The starting design was a 65-residue minibinder modelled against a corrinoid adenosyltransferase from Mycoplasmatota.

Target sequence: MKKNPLKTALVGGETTKTDERINFFGTVDELSCFVMELTHHLKDDKTIQTLKTVVNTLSKIMGKVAGANVDFGESQVNEILALIEKEKAQTIPEKGFVTPGITLLGAKTHIVRAITRRAELAYAQVFAKYQGDELIFSYLNKLSSYFYYLALKFDQQN

Starting binder sequence: QFAFAFLLFLFRNGFIELVFQYMDLIKKLSPEQVKQADKDAQELAKEYTADEIMEILKKKFADNQ

Co-folded model of the target and the binder:
Amino acid sequence: MKKNPLKTALVGGETTKTDERINFFGTVDELSCFVMELTHHLKDDKTIQTLKTVVNTLSKIMGKVAGANVDFGESQVNEILALIEKEKAQTIPEKGFVTPGITLLGAKTHIVRAITRRAELAYAQVFAKYQGDELIFSYLNKLSSYFYYLALKFDQQN
Amino acid sequence: QFAFAFLLFLFRNGFIELVFQYMDLIKKLSPEQVKQADKDAQELAKEYTADEIMEILKKKFADNQ
Repeated sequence: MKKNPLKTALVGGETTKTDERINFFGTVDELSCFVMELTHHLKDDKTIQTLKTVVNTLSKIMGKVAGANVDFGESQVNEILALIEKEKAQTIPEKGFVTPGITLLGAKTHIVRAITRRAELAYAQVFAKYQGDELIFSYLNKLSSYFYYLALKFDQQN
Repeated sequence: QFAFAFLLFLFRNGFIELVFQYMDLIKKLSPEQVKQADKDAQELAKEYTADEIMEILKKKFADNQ
């Protein structure tokens, strides 16, 4: 049962439906949903738990953009950097441009990587208007790198 | 368990004016109060509408002038 607010338009401003923060919430919601979908295709409990932690961090980022004081900062960026190195160590370096997803898991993970890139770009709009947090930029950028190596690993281990 | 579940709920259901009202509320709260507001909203969602939950939360945390 839906009560309304979407039908109310503000004359002279787009502070409701087109707000950069609302757009960013949509990209984070989409990203989080696809990350959770990915977990349902995995059997490795450690990777599943890692992805659930990523989703939790994304919700903290959403809360911070909403104005809440949250426990998000350098520790989360350092954590994703460590995860990148862990996944990278399990891959054989590819020469040239890598074709996205030659396996089902690789392809699904590349979709998540691409959506992460769109979330980063949506955050750039928030940052430009509201003087955001450079650590959110760093986290989203490194998160896309993490998914790149995760996808590469999935393509190489089949 | 999912942090900021009420914010996400408001957004997913298209209650955009309530999203902004909730953002205004949580800006004024301590980290502990934000966690409590989210927990309260999740429990209240079993019986109350989004508008009712927002009014309850505003009254409970009204001390933040």

Every structure and outcome here was computed, and none was confirmed by experiment.

The binder lay across a largely helical face of the target. In its opening loop, F2 touched target V55, A3 made a backbone hydrogen bond to target S59, and F4 sat among target K60, G63, A68 and V70. Binder helix 1 set L7 and L8 against target M62 and F11 against target I22, F25 and G26, while its R12 formed a salt bridge with target D29. From helix 2, binder I16, V19, F20 and M23 covered the patch around target I22 and F25. Binder I26, K27, P31 and V34 met the target loop from G67 to N69.

Design 1 combined A3L in the opening loop with E17I in helix 2 and was predicted to be strongly unfavorable for binding. Binder A3 had hydrogen-bonded to target S59, whereas E17 had no steady partner. The variant could not be placed reliably, so neither substitution could be singled out, and the start remained the working design.

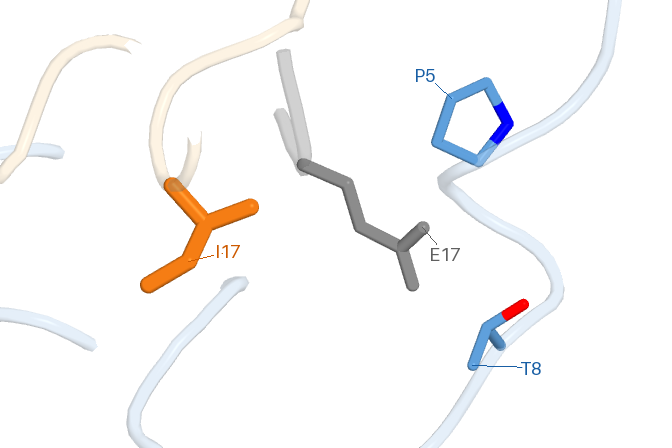
E17I near target P5 and T8, with the variant laid onto the earlier pose, the old side chain in gray, the new one in orange and target residues in blue. Here and below, any dashes link polar atoms that lie close in one sampled model; the text goes by what most predictions agree on, which may be fewer bonds.

Design 2 carried A3V alone, and it was predicted to bind about as well as the working design. The valine lost the backbone hydrogen bond to target S59 and found no lasting replacement, while binder F20 came away from target T16. Neither contact seemed essential, but the substitution was not kept.

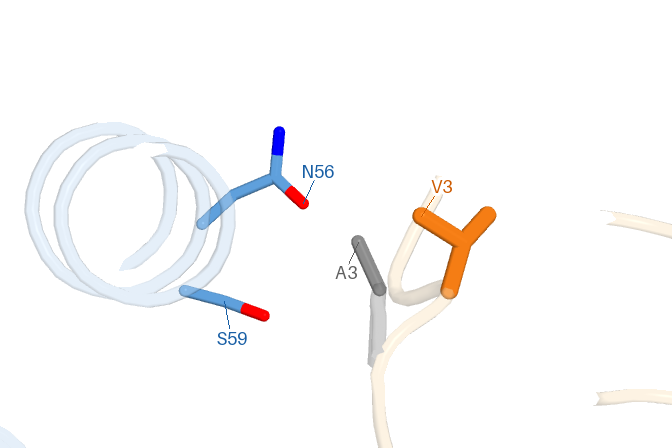
A3V beside target N56 and S59.

Design 3, F4Y with G14K, appeared to impair modelled binding. Binder F4 had nestled against target G63, A68 and their neighbors, and the loop residue G14 had only grazed target L6. No dependable pose emerged. An added hydroxyl might have suited the F4 site poorly, or the loop might have needed glycine's flexibility.

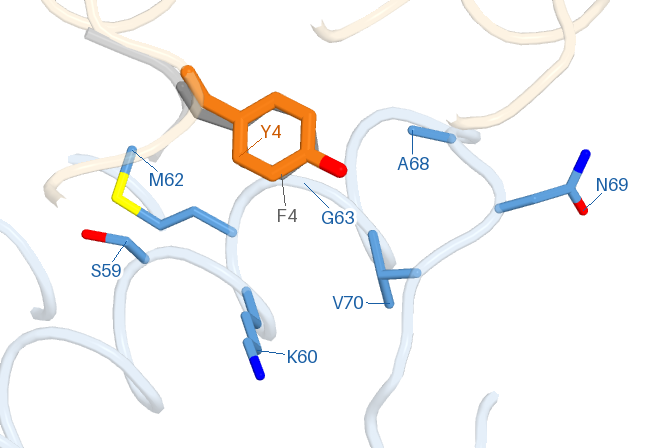
F4Y among target S59, K60, M62, G63, A68, N69 and V70.

Design 4 paired F4Y with L8A, a combination computed to be very unfavorable for binding. Besides altering the ring, it shortened a helix 1 side chain that had reached target D29 and M62. Lost reach toward M62 was a plausible cost, although the variant's placement was too uncertain to show it.

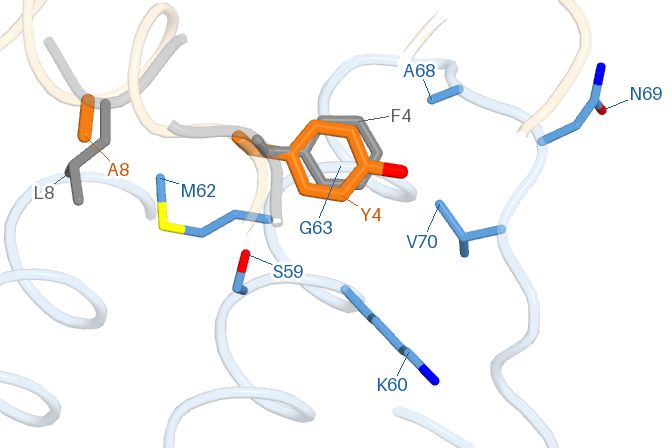
F4Y and L8A, with target residues including S59, M62, G63 and V70.

Design 5 introduced L7E and E17K and was expected to bind far more weakly than the working design. Binder L7 had rested on target M62, a nonpolar partner unlikely to compensate for burying a carboxylate. E17K reversed a charge at a position without steady target contact. With no trustworthy pose, their contributions remained unresolved.

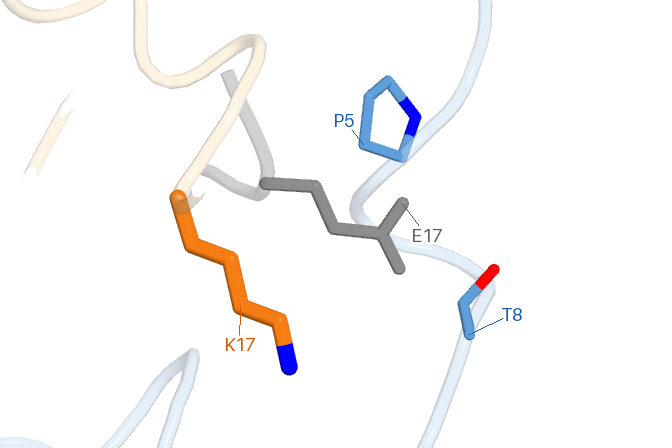
E17K laid onto the earlier pose, near target P5 and T8.

Design 6, the single substitution R12H, appeared to weaken predicted binding. Binder R12 had lain against target D29 and formed a salt bridge with it, and the variant had no well-defined position on the target. Histidine is shorter and mostly uncharged at neutral pH, so it probably could not sustain that pairing.

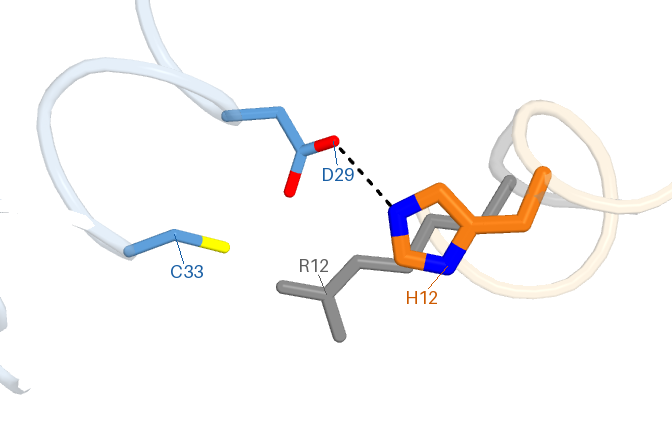
R12H beside target D29 and C33.

Design 7 brought together A3V, L7A and G14S and was unfavorable for binding in the prediction. Its contacts could not be assigned with confidence. Since A3V alone had been neutral, suspicion fell on trimming binder L7 away from target M62, on replacing the loop glycine, or on the combination.

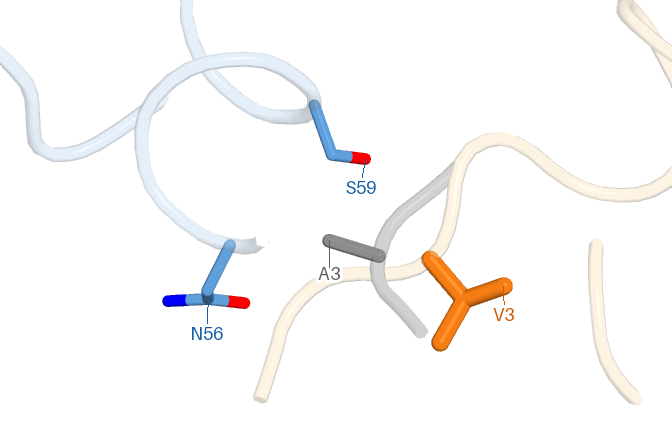
A3V with target N56 and S59.

Design 8 contained G14P, I16D and D51E, and its computed binding was much weaker than the working design's. Binder I16 had leaned on target T16 and I22, while G14 and the helix 4 residue D51 had scarcely reached the target. The variant found no reliable fit. A charge beside target I22 and a rigid proline in the binder loop were both plausible causes.

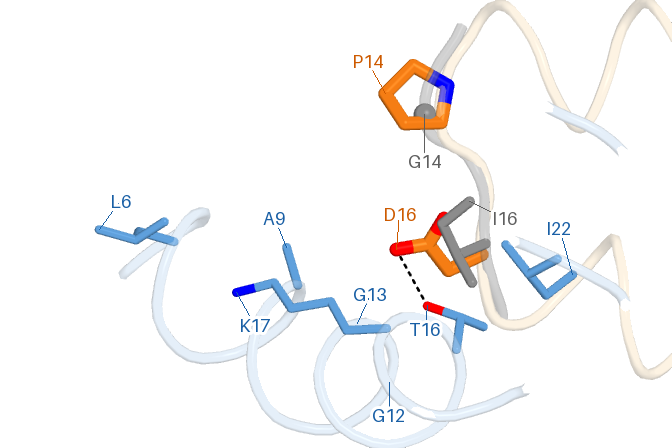
I16D and G14P, with target residues including L6, T16, K17 and I22.

Design 9, F20L with V34D, appeared to impair modelled binding severely. Binder F20 had spanned target T16, D19 and I22, and V34 in helix 3 had touched target A68. Leucine offered less surface, and aspartate put a charge where a nonpolar contact had been. Either could have mattered, but the new pose was too doubtful to tell.

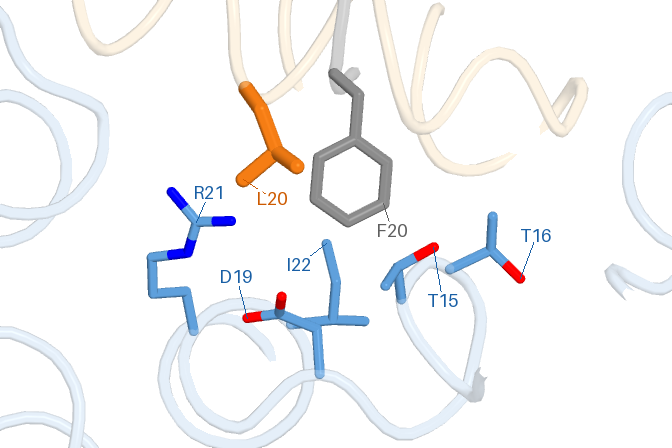
F20L laid onto the earlier pose, among target T15, T16, D19, R21 and I22.

Design 10 made the substitution P31K in helix 3, which was predicted to be favorable for binding. Proline had touched only target N69. Lysine kept that contact and extended to target D71, forming a salt bridge, while binder F2 left target V55. The new charge pair at the edge of the site likely explained the gain, and this variant became the working design.

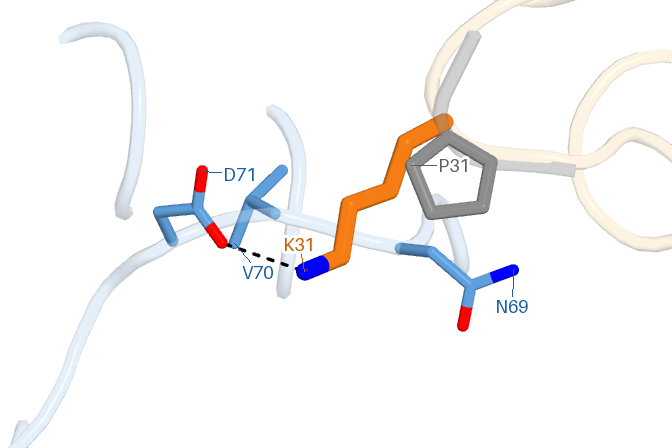
P31K beside target N69, V70 and D71.

Design 11 added L7M, L8F and I16Y and was predicted to bind more weakly than the working design. The binder shifted, and positions 7 and 8 lost their hold on target M62. The new tyrosine lay against target I22, F25 and M62 and hydrogen-bonded to target D29. Binder F11 gained target M62 and A66, and binder E17 reached target I22, but binder F4 withdrew from target G63, A68 and V70. The new contacts apparently did not repay those losses, and the variant was dropped.

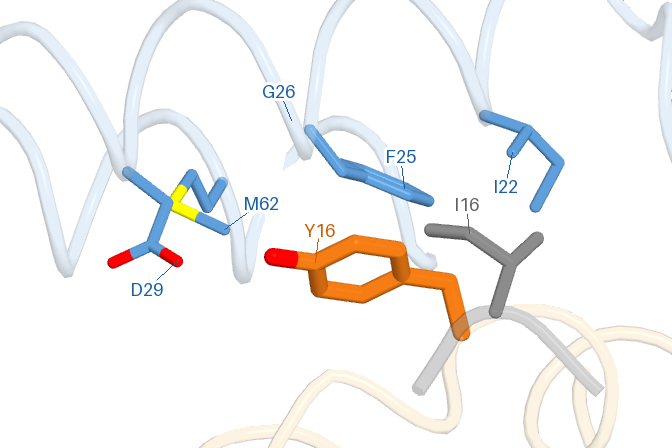
I16Y among target I22, F25, G26, D29 and M62, with the old binder laid onto the new pose.

Design 12, with F2E, L8K and F11L, appeared to improve computed binding. Binder F2, by then resting on target S59, became a glutamate without a steady partner. K8 kept contact with target M62, gave up target D29 and hydrogen-bonded to target S59. L11 retained only target F25 of the former ring's partners. Lysine's nonpolar stem and polar tip may have suited the adjoining methionine and serine, although no substitution was isolated. All three were carried forward.

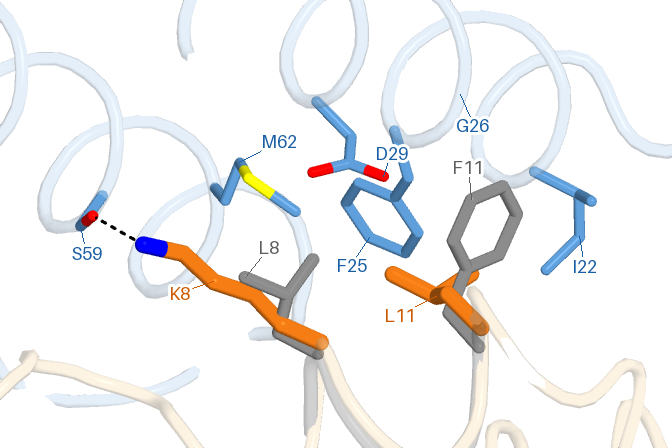
F11L and L8K with target I22, F25, G26, D29, S59 and M62.

Design 13 combined F4Y, L11E and V19I and was predicted to be highly unfavorable for binding. Binder F4 had contacted target S59, G63, A68 and V70, L11 had met target F25, and V19 had met target I22. No convincing pose remained. A carboxylate against the F25 ring was one likely cost. F4Y had again accompanied a loss, though never on its own.

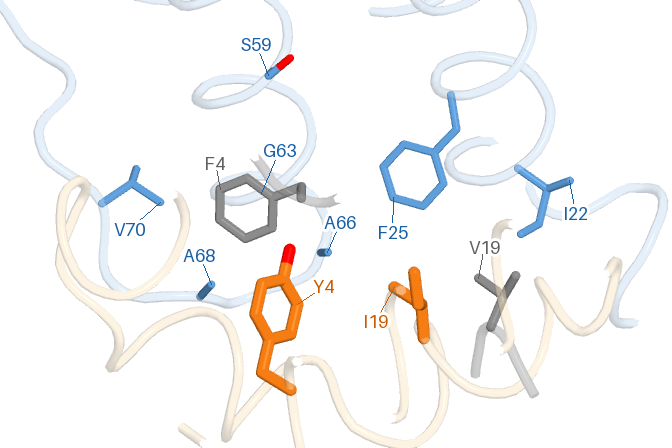
F4Y and V19I laid onto the earlier pose, with target residues including I22, F25, G63 and V70.

Design 14 carried L7A, R12Q and I16T, and its expected binding fell far below the working design's. Binder L7 had by then only brushed target M62 and A66, but R12 still paired with target D29 and I16 touched target I22. Removing the charge and making position 16 smaller and more polar could both have hurt, though the variant could not be positioned reliably.

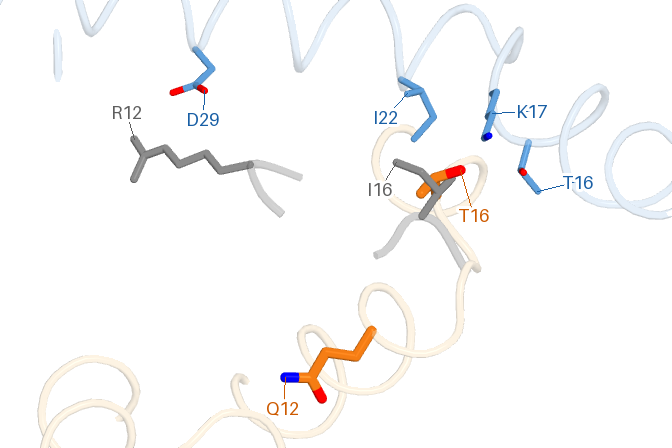
R12Q and I16T laid onto the earlier pose, near target T16, K17, I22 and D29.

Design 15, with the loop substitutions A3P and T49S, appeared to leave predicted binding about unchanged. Alanine had only skimmed target S59, whereas proline settled against target N56 and S59. Binder position 49 had no steady contact in either form. As the pose shifted, binder F4 gained target K60 and binder V19 gained target F25, while binder K31 lost target V70. The extra contacts brought no clear benefit, and the working design stood.

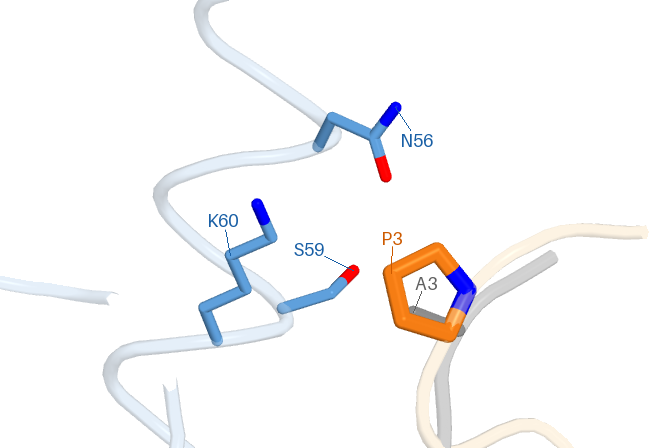
A3P beside target N56, S59 and K60.

Design 16 held only E17H, which was computed to be strongly unfavorable for binding. Neither side chain contacted the target steadily, yet the pose moved, and binder K8 and R12 lost their packing against target S59 and D29, respectively. The contacts did not explain so large a loss. An indirect effect through charge or helix stability was possible.

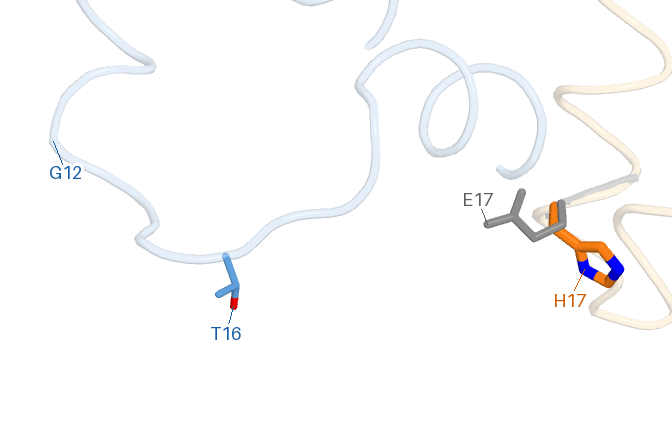
E17H near target G12 and T16.

Design 17 joined F20H to L29D and was predicted to bind far less tightly than the working design. Binder F20 had covered target T16, D19 and I22, and the loop residue L29 had made a backbone hydrogen bond to target N69. The variant's placement was uncertain. A more polar ring might have fitted target I22 poorly, or aspartate might have disturbed the binder loop.

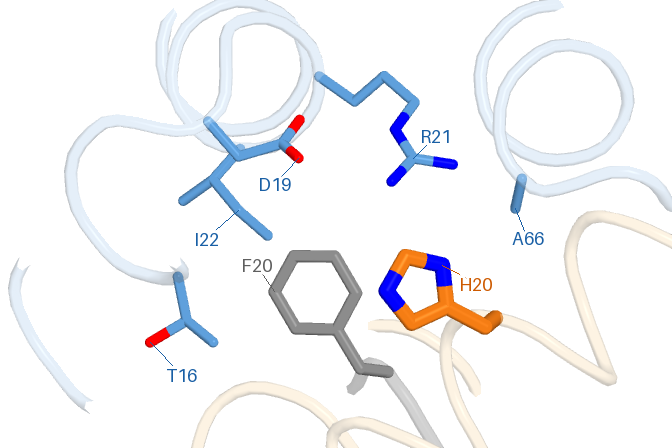
F20H laid onto the earlier pose, with target T16, D19, R21, I22 and A66.

Design 18, F20M with M23L, appeared to impair modelled binding greatly. These helix 2 neighbors had covered adjoining surfaces, F20 around target I22 and M23 across target R21, F25 and A66. Both replacements were hydrophobic, yet no secure pose resulted, which suggested that shape and reach mattered at one or both positions.

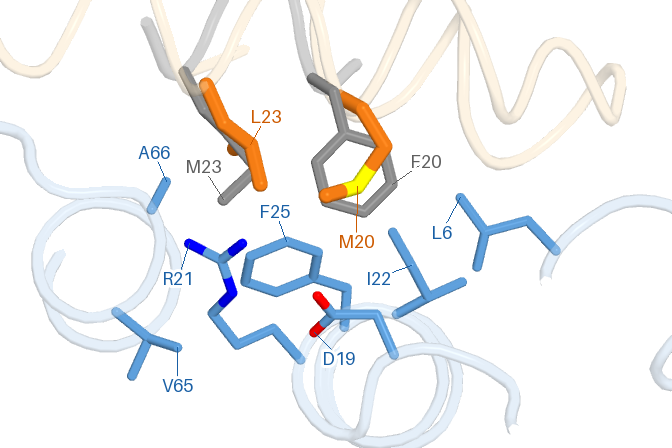
F20M and M23L, with target residues including D19, R21, I22, F25 and A66.

Design 19 introduced F9Y and V19I and was predicted to be favorable for binding. Binder position 9 in helix 1 had no steady target contact before or after, and I19 touched target I22 as valine had. Binder K8 and R12 lost packing against target S59 and D29 but kept their hydrogen bond and salt bridge, so the same losses were unlikely to explain design 16. Isoleucine may have filled its space better, but the contacts did not account for the gain. Both substitutions were kept.

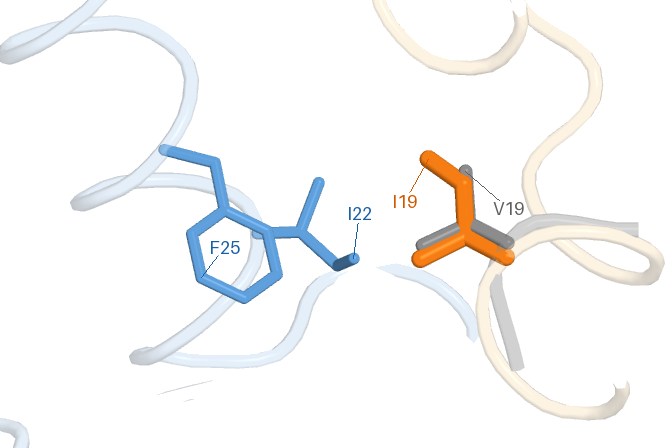
V19I beside target I22 and F25.

Design 19 was the best overall, carrying F2E, L8K, F9Y, F11L, V19I and P31K. Its interface was modelled with confidence, and its predicted binding was far better than that of the start.

Final binder sequence: QEAFAFLKYLLRNGFIELIFQYMDLIKKLSKEQVKQADKDAQELAKEYTADEIMEILKKKFADNQ

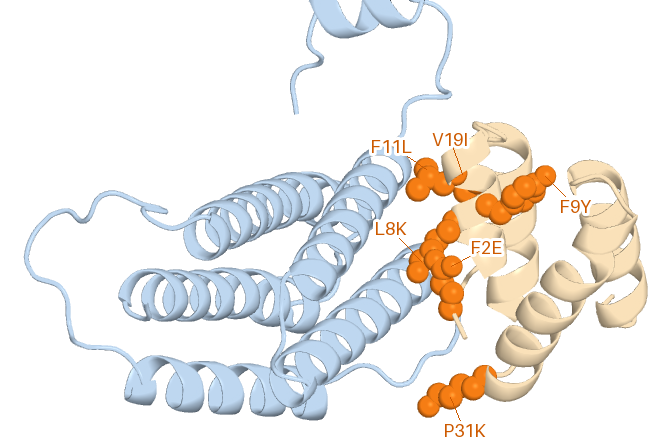
The whole final complex, with the target in pale blue, the binder in pale orange and the side chains that differ from the start as orange spheres.

The predictions favored a nonpolar center over target I22 and F25, supplied by binder L11, I16, I19, F20 and M23. Leucine sufficed at position 11, while the best designs kept an aromatic ring at 20 and methionine at 23. They also kept binder F4 against target G63, A68 and V70, binder L7 by target M62, and binder I26 and V34 on target A68. Around these, the predictions favored long, positively charged side chains: arginine at 12 for target D29, lysine at 31 for target D71 and, less certainly, lysine at 8 for target S59 and M62.

Single substitutions argued against histidine at binder position 12 or 17, and glutamate at 17 seemed worth keeping despite its lack of a steady partner. Combined substitutions argued more tentatively against acidic residues at binder positions 7, 11, 16, 29 and 34, tyrosine at 4, and replacement of G14, F20 or M23. Position 3 tolerated valine or proline, with no predicted gain in binding.